# Fitting an antibody to a Clostridium phage head closure protein

How does an antibody grip a surface where charged and greasy side chains sit side by side? Covering a hydrophobic group is usually favorable, but a charge stripped of its water needs a partner in return. Our target, a phage head closure protein from Clostridium (possibly a single domain of it), poses this problem with a site that mixes arginines and a glutamate with leucines, isoleucines and valines.

The target sequence: MTNRFKIKSSDLKQIISIERLSSNRNDDGILVERYNEILNVRARVVNIDGNESNNNQVIQNKVKIEFYIRFNPLVEIKDSDRINFKNNYFNITYIDNLDNRNRWLKIKGVKIE

The starting antibody Fv: VH: EVKLVESEGGLVQPGSSMKFSCTASGFDFEEYWMAWVRQVPGKGLEWVANINEDGSITDYLDSLKSRFIISRDNAKNILYLQMSSLKSEDTATYYCAREEDNFLFDYWGQGTTLTVSS VL: DIVMTQSQKFMSTSVGDRVSVTCKASQNIKGSLAWYQQKPGQSPKALIYSASYRFSGVPDRFTGSGSGTDFTLTINNVQSEDLAYFCQQGREDTFTFGGGTKLEIK

Here is the predicted structure of the unmutated complex.
């Protein structure tokens, strides 16, 4: 019996925002960068525990989360985008179009401190 | 071509029940959340209910959840709305709609009119 | 629930004009706003998602802007068939629509 993970629509119980950095000039002509929400979608949110570190340095624990969302044919999510989940922000480290089926995306995020 | 076709509307008395169906074609019906949205004559739009891909999650406008039931038959590509204890304020054009992941409705049926009048 | 307000129910205009339709949310919805157009005798059609992105096939004379609570749909070169516009949010676990703005074409 296989132990492969399978995503169901009913697992998408959380809501997340995908944000993209854009640049605009203000009234003074100064370039201002701002993240804008490009998607607000249902997601499954899985905490990745077991962030094992053997280093002796004082390093903040990296909070790693896997986000599972439906594939969106209208909007391509980029590694340079970030995720907002309950007012916590995450850098995207990996995007996987699971089995290249254009059905589910797995997005790995690391919390921005 | 995405197409959503609602069943024929009607004129009913207060307290009656009615069931609308919506036949979907041109897309993989079982992969989308579906919804009912109604439009009261001369007024704006009001979301009624939605349902996820396999029917395991339903949600309703709070004032309607005791009287309205959304369901789907993925083998037949049909969305349903069962309405009971109908009131005059339920008079509206009812639209079948496909929900897109950005919490919006990208395709709508032509609408079907329910009139509840004594 | 989040209340969406379109304070102008009717706006008089002429073919070729530039008009702005406004929509106000009762609380911050960031960019989670859609705009719909409805012509007489037709169902609504999606125009704009995420406040400012046009659906495919929507002419560039439609421009969405705003964030947070205040949103605007700008319509350049108004056509004789531009009749009603609705805003909609879906940020929480419900969907709410504005009351709509009808253009009255002279």
């Amino acid at each position: 019996m296989t132990n492969r993970f399978k995503i169901k629509s009913s697992d998408l119980k959380q809501i997340i925002s995908i944000e993209r950095l854009s640049s605009n000039r203000n009234d003074d002509g100064i370039l201002v960068e701002r993240y804008n929400e490009i998607l607000n979608v249902r997601a499954r949110v899985v905490n990745i525990d077991g962030n094992e570190s053997n280093n002796n340095q004082v390093i903040q624990n990296k909070v790693k989360i896997e986000f599972y969302i439906r594939f969106n044919p209208l909007v391509e999510i980029k590694d340079s985008d970030r995720i907002n989940f309950k007012n916590n922000y995450f850098n995207i480290t990996y995007i996987d179009n699971l089995d290249n089926r254009n059905r589910w995306l797995k997005i790995k995020g690391v919390k921005i401190e | 071509e995405v197409k959503l076709v609602e069943s024929e509307g009607g004129l009913v008395q207060p307290g009656s029940s009615m069931k609308f169906s919506c036949t979907a074609s041109g897309f993989d019906f079982e992969e989308y959340w579906m919804a009912w949205v109604r439009q009261v004559p001369g007024k704006g739009l009001e979301w009624v209910a939605n349902i996820n891909e396999d029917g395991s999650i339903t949600d309703y406008l709070d004032s309607l959840k005791s009287r309205f039931i959304i369901s789907r038959d993925n083998a037949k590509n049909i969305l349903y709305l069962q309405m009971s204890s109908l009131k005059s304020e339920d008079t509206a054009t009812y639209y079948c709609a496909r929900e897109e992941d950005n919490f919006l409705f990208d395709y709508w049926g032509q609408g079907t009119t329910l009139t509840v009048s004594s | 629930d989040i209340v969406m307000t379109q304070s102008q129910k009717f706006m008089s205009t002429s073919v070729g004009d530039r008009v702005s339709v406004t929509c106000k949310a009762s609380q911050n919805i960031k960019g989670s706003l859609a705009w719909y157009q409805q012509k007489p005798g037709q169902s609504p059609k999606a125009l704009i998602y995420s406040a400012s992105y046009r659906f495919s096939g929507v002419p560039d004379r439609f421009t969405g802007s705003g964030s947070g609570t205040d949103f605007t749909l700008t319509i350049n070169n108004v056509q004789s068939e531009d009749l009603a516009y609705f805003c909609q949010q879906g940020r929480e676990d419900t969907f709410t629509f504005g009351g709509g703005t009808k253009l009255e074409i002279k």

Binder residues carry HC or LC, for heavy or light chain, while target residues have no chain prefix. Numbering is sequential along each chain. All structures and outcomes here are computed predictions, not measurements. Each round mutates the best design so far, which we call the template, and is judged against it.

## 1. LC G31T

Is LC G31T predicted to strengthen or weaken binding? Neither; it stays about the same. LC Gly31 only grazes Glu37, whereas threonine hydrogen-bonds to that residue's backbone. The new bond may merely repay the cost of displacing water, and the template keeps glycine.

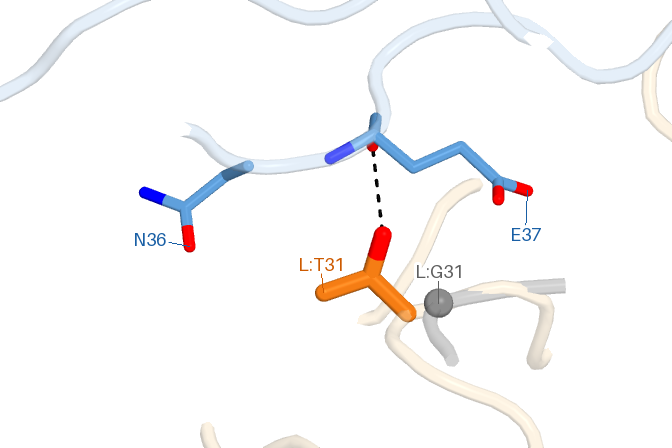
LC G31T, with the old residue in gray, the new side chain in orange, and target Asn36 and Glu37 in blue. Here and below, any dashes link polar atoms that lie close in one sampled model; the text counts only contacts that most of the models share.

## 2. LC R91S

Is the LC R91S variant a weaker or stronger partner? Weaker, the prediction says. LC Arg91 forms a salt bridge with Glu37, and the serine variant cannot be placed reliably on the target. A short, neutral side chain presumably cannot replace that charge pairing, so arginine stays.

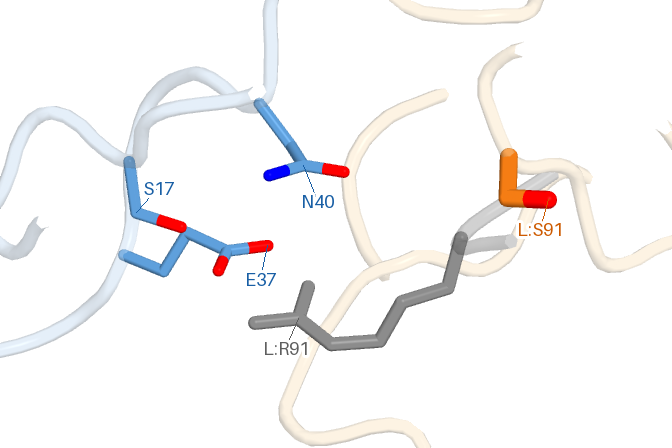
LC R91S laid onto the template's pose, near target Ser17, Glu37 and Asn40.

## 3. HC E53Q and LC T94P

Which direction does predicted binding move with HC E53Q and LC T94P? Upward. HC Glu53 hydrogen-bonds to Ser9 and pairs with Arg70; neutral glutamine retains only the packing against Ser9. LC position 94 makes no lasting contact as threonine or proline. Elsewhere, HC Ile57 settles against Lys13 and LC Tyr53 leaves Ile38.

These contacts do not readily explain the gain, and neither mutation can take the credit alone. Both enter the template.

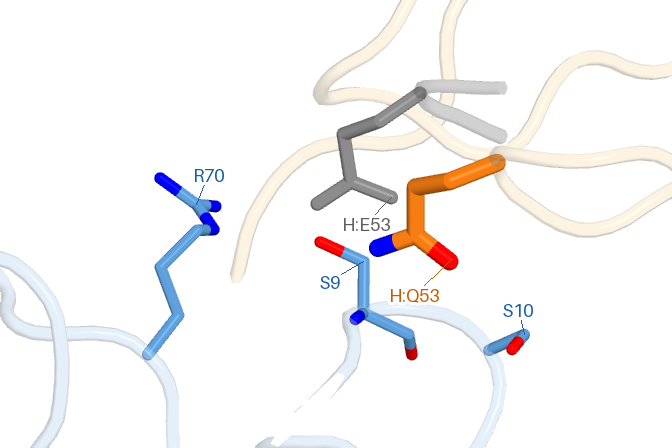
HC E53Q beside target Ser9, Ser10 and Arg70.

## 4. HC N102Y

Does the HC N102Y variant hold on more tightly? As modelled, yes, and by a wide margin. HC Asn102 hydrogen-bonds to the Asn40 backbone through both its backbone and its side chain. Tyrosine instead lies against Leu39, and the antibody shifts position.

Now HC Asp101 packs against Arg42 and pairs backbones with it, while the HC Glu31 backbone bonds to Ser9. In exchange, HC Glu100 loses its salt bridge with Arg70, and HC Asp101 releases Val41 and Asn72. Covering a leucine with a ring plausibly helps, as may the new seating. The template adopts tyrosine.

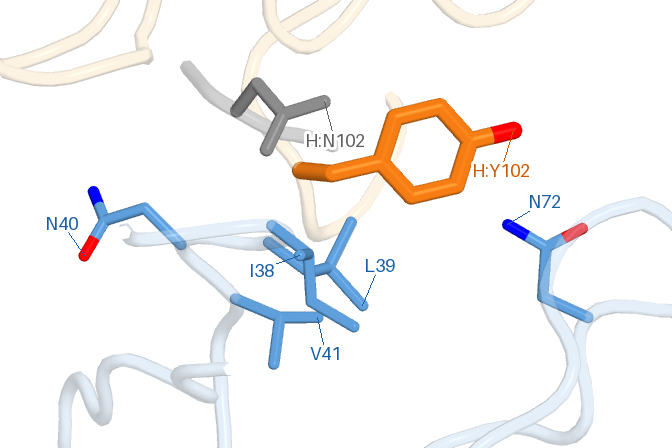
HC N102Y among target Ile38, Leu39, Asn40, Val41 and Asn72.

## 5. LC K30G

Is predicted binding diminished with LC K30G? Yes, greatly. LC Lys30 rests against Glu37, which glycine scarcely reaches, and the HC Glu31 backbone bond to Ser9 also disappears. Lysine probably offers both contact surface and a complementary charge, while glycine may loosen the loop. We keep lysine.

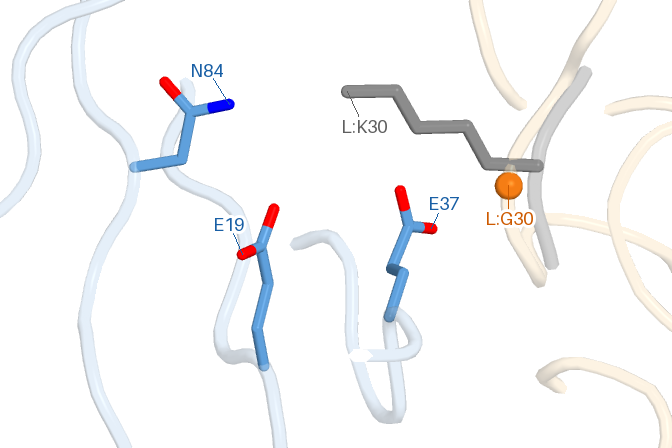
LC K30G with target Glu19, Glu37 and Asn84.

## 6. HC D54A and LC Y53H

Say we engineer in HC D54A and LC Y53H. Gain, loss, or no real change? A predicted loss. Alanine gives up the faint contact of HC Asp54 with Ser10. Histidine, like LC Tyr53, leans on Val75, and it adds a hydrogen bond to the Ile38 backbone. HC Glu31 also gains packing against Ser9, and the LC Ser32 backbone bonds to Glu37. Such additions leave the loss unexplained, and neither mutation is kept.

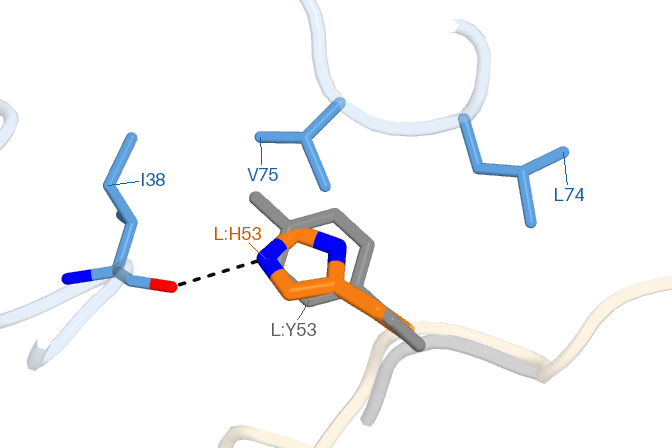
LC Y53H near target Ile38, Leu74 and Val75.

## 7. LC Y49L

Is LC Y49L predicted to strengthen or weaken binding? To weaken it sharply. LC Tyr49, a framework residue, hydrogen-bonds to Asn72 and covers Leu74 and Val75. With leucine, no dependable binding arrangement emerges. Hydrophobicity alone seems insufficient, perhaps because leucine lacks the ring's reach and flat face. The template stands.

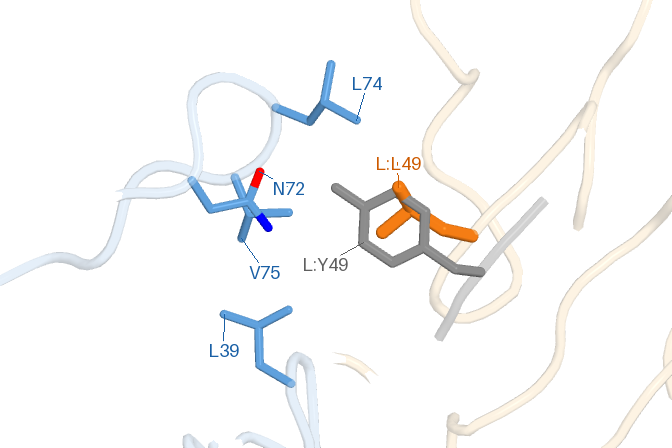
LC Y49L with target Leu39, Asn72, Leu74 and Val75.

## 8. HC Q53N and HC D101Y

Do HC Q53N and HC D101Y make a weaker or stronger partner? Far weaker, by prediction. HC Gln53 touches Ser9 and Ser10 and bonds to the Ser9 backbone, while HC Asp101 holds Arg42 and forms a salt bridge with Arg70. The variant's placement is uncertain. Shortening the amide, replacing the acid with a bulky ring, or both could be responsible, and we keep neither change.

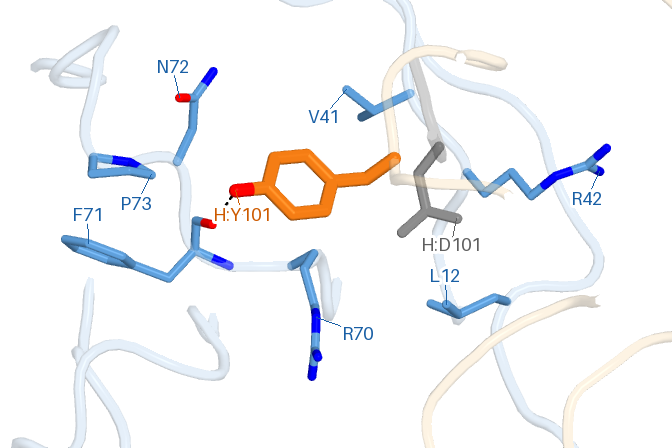
HC D101Y amid target residues including Arg42, Arg70 and Asn72.

## 9. HC F103I

Which way does computed binding move with HC F103I? Steeply downward. HC Phe103 nestles against Ile15, Asn40 and Arg42, but isoleucine misses Asn40, and HC Asp101 stops packing against Arg42. New contacts, from HC Glu31 to Ser9, HC Trp33 to the Leu12 backbone and HC Tyr102 to Val41, do not compensate. A broad ring apparently fits better than a branched chain, so phenylalanine remains.

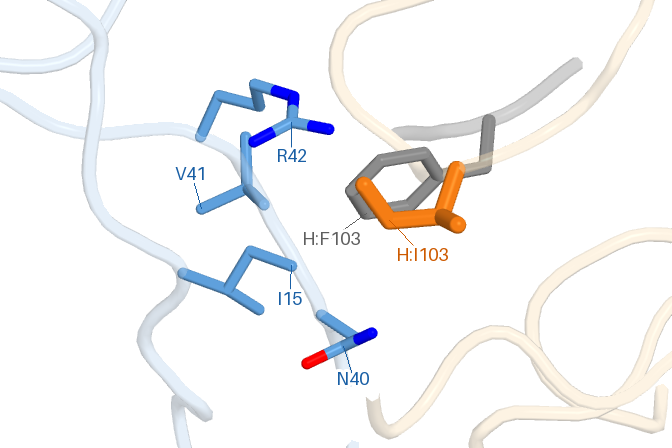
HC F103I against target Ile15, Asn40, Val41 and Arg42.

## 10. HC F103L

Does the HC F103L variant hold on more tightly? Seemingly not; its predicted grip loosens greatly. Without the ring against Ile15, Asn40 and Arg42, this variant finds no convincing pose. Leucine and isoleucine branch differently yet both fall short, which points to a need for aromatic size and shape. The template is unchanged.

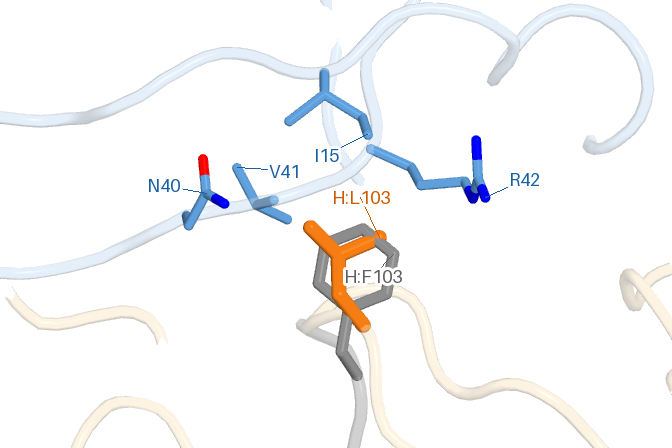
HC F103L against target Ile15, Asn40, Val41 and Arg42.

## 11. HC D101Y and LC K30Y

Is modelled binding diminished with HC D101Y and LC K30Y? Yes, severely. The pair removes both the HC Asp101 charge that meets Arg70 and the LC Lys30 side chain that rests on Glu37, and the resulting pose is too doubtful to read. Lost charge complementarity is a reasonable guess, though we cannot divide the blame. Both are dropped.

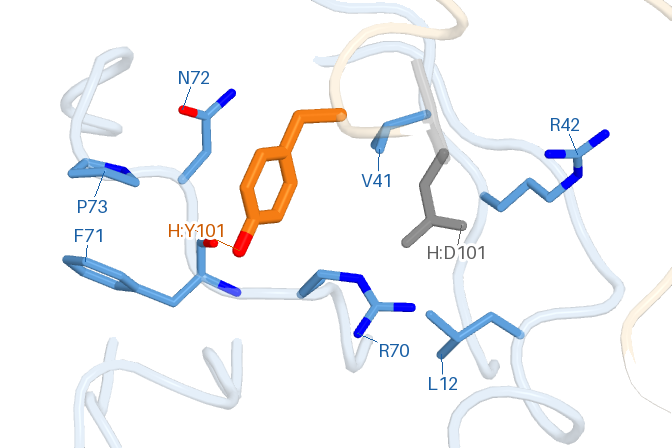
HC D101Y laid onto the template's pose, near target residues including Arg42, Arg70 and Asn72.

## 12. HC E31M

Suppose we introduce HC E31M. Gain, loss, or no real change? A large predicted loss. HC Glu31 forms a salt bridge with Arg103, bonds to Ser9 through side chain and backbone, and bonds to Arg70 through its backbone. Methionine preserves only the Arg70 bond, and the pose shifts. The carboxylate seems to anchor this loop, and it stays.

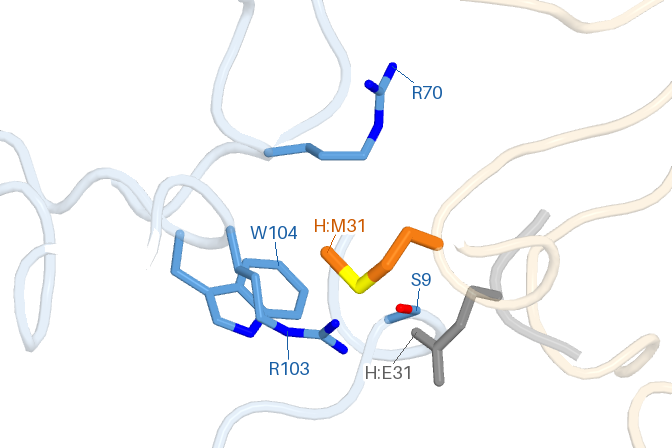
HC E31M with target Ser9, Arg70, Arg103 and Trp104.

## 13. LC S50Q and LC Y53W

Are LC S50Q and LC Y53W predicted to strengthen or weaken binding? To weaken it greatly. LC Ser50 skims Ile38 and Leu39, whereas glutamine bonds to Glu37. LC Tyr53 rests on Val75, whereas tryptophan rests on Ile38. HC Asp54 gains packing against Ser10, but HC Asp101 loses its packing against Arg42, and LC Gly31 its backbone bond to Glu37. The combined bulk may disturb the wider fit, and neither mutation goes forward.

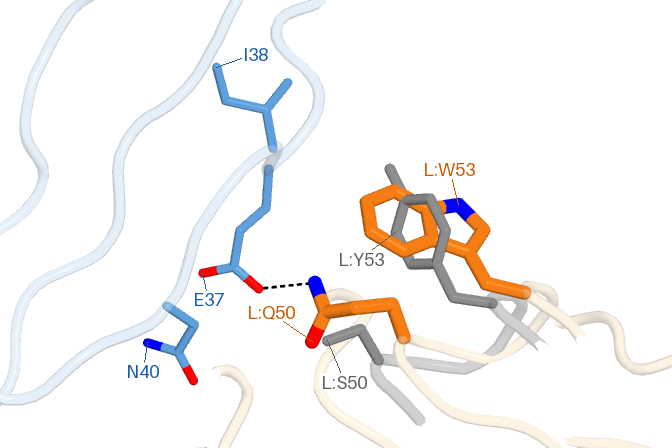
LC S50Q and LC Y53W near target Glu37, Ile38 and Asn40, with the template laid onto the new pose.

## 14. LC Y49F

Is the LC Y49F variant a weaker or stronger partner? Stronger, the prediction suggests. Removing the hydroxyl sacrifices the hydrogen bond to Asn72, but the ring still covers Leu74 and Val75. Recall leucine at this position: together, the results imply that the ring is what counts, while the hydroxyl may cost more to desolvate than its bond returns. Phenylalanine joins the template.

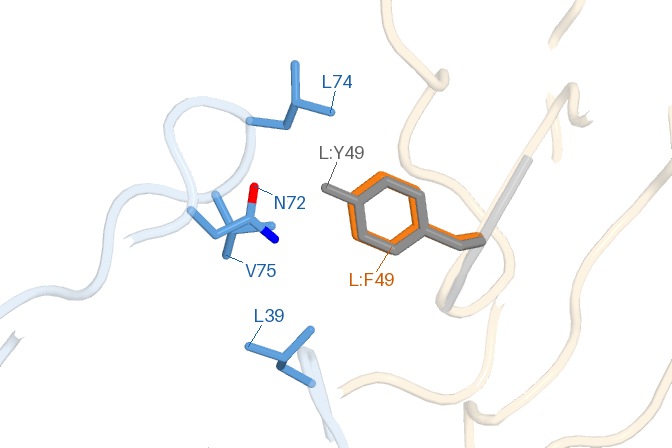
LC Y49F with target Leu39, Asn72, Leu74 and Val75.

## 15. HC E31I

Which direction does predicted binding move with HC E31I? Far downward. Like methionine, isoleucine retains the backbone bond to Arg70 but loses the Ser9 bonds and the Arg103 salt bridge. Differently shaped hydrophobes fare alike, so the missing carboxylate is the likely cause. We keep glutamate.

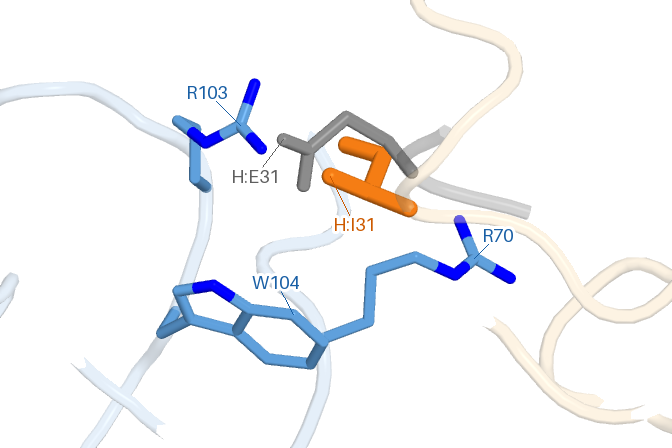
HC E31I near target Arg70, Arg103 and Trp104, with the template laid onto the new pose.

## 16. LC G90E

Does the LC G90E variant grip more tightly? Seemingly not; its modelled hold is much looser. LC Gly90 only brushes Asn40, and the glutamate variant has no trustworthy pose, so contacts tell us little. Perhaps the loop needs glycine's flexibility or lacks room for a charged side chain. Glycine stays.

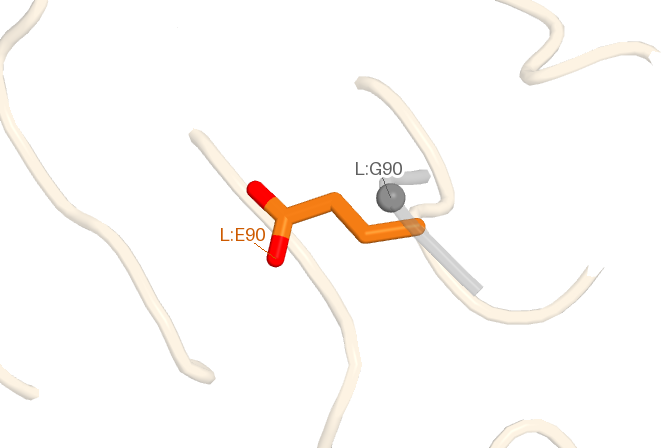
LC G90E laid onto the template's pose, with no target residue close enough to draw.

## 17. HC D101Y and LC R91N

Is predicted binding diminished with HC D101Y and LC R91N? Yes, drastically. HC Tyr101 packs and hydrogen-bonds with Asn72, abandoning aspartate's links to Arg42 and Arg70. LC Asn91 trades the Glu37 salt bridge for a glancing touch on Asn40. HC Tyr102 also leaves Leu39.

Fresh contacts, from HC Asp54 to Ser10, LC Phe49 to Leu39 and the LC Gly90 backbone to Asn40, apparently cannot make up for these losses. Either mutation could contribute, and neither is kept.

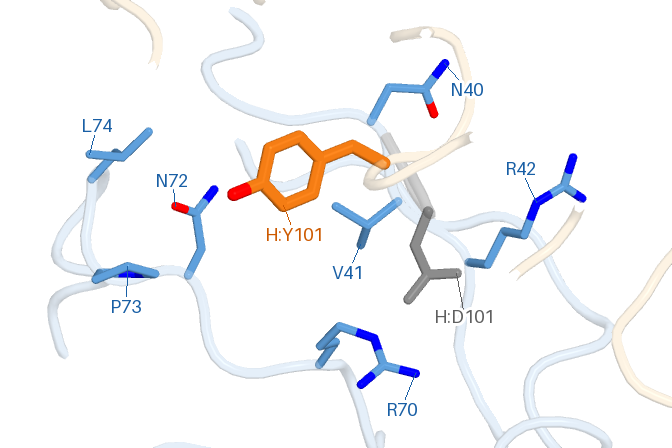
HC D101Y among target residues including Asn40, Arg42, Arg70 and Asn72.

## 18. HC I57V

Say we build in HC I57V. Gain, loss, or no real change? No real change is predicted. HC Ile57 leans on Lys13, while the shorter valine makes no persistent contact. That packing seems to contribute little, and the template retains isoleucine.

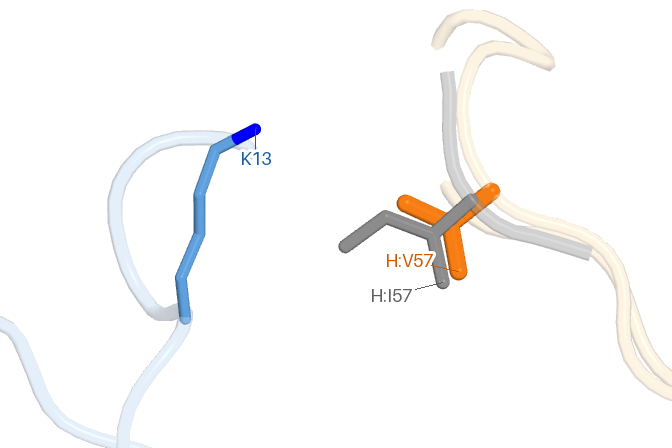
HC I57V beside target Lys13.

## What does this target want?

The best design is the template from round 14, carrying HC E53Q, HC N102Y, LC Y49F and LC T94P. It is predicted to bind far better than the starting antibody, and its interface is modelled with confidence.

Its sequence: VH: EVKLVESEGGLVQPGSSMKFSCTASGFDFEEYWMAWVRQVPGKGLEWVANINQDGSITDYLDSLKSRFIISRDNAKNILYLQMSSLKSEDTATYYCAREEDYFLFDYWGQGTTLTVSS VL: DIVMTQSQKFMSTSVGDRVSVTCKASQNIKGSLAWYQQKPGQSPKALIFSASYRFSGVPDRFTGSGSGTDFTLTINNVQSEDLAYFCQQGREDPFTFGGGTKLEIK

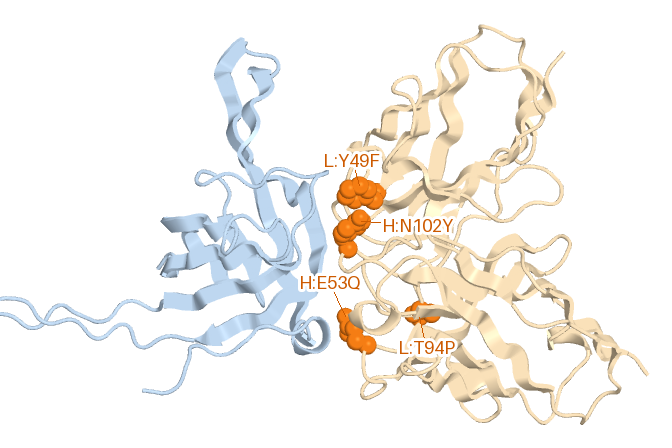
The whole final complex, with the target in pale blue, the binder in pale orange, and side chains that differ from the start as orange spheres.

The predictions favor aromatic rings on the target's hydrophobic patches: HC Tyr102 on Leu39, HC Phe103 across Ile15, Asn40 and Arg42, and LC Phe49 on Leu74 and Val75. Around those rings they favor complementary charges, with HC Glu31 facing Arg103, and LC Lys30 and LC Arg91 facing Glu37. HC Asp101 probably belongs with them, facing Arg70, although it is never mutated alone. HC Trp33 and HC Glu99 engage Arg42 but remain untested, and HC Gln53, beside Ser9, shows its benefit only together with LC Pro94.

What should we avoid? The predictions disfavor swapping the rings at HC 103 or LC 49 for branched aliphatic chains, removing the paired charges, placing glutamate at LC 90, and enlarging LC 50 and LC 53 together. On this surface they reward well-fitted rings and matched charges more consistently than an added hydrogen bond.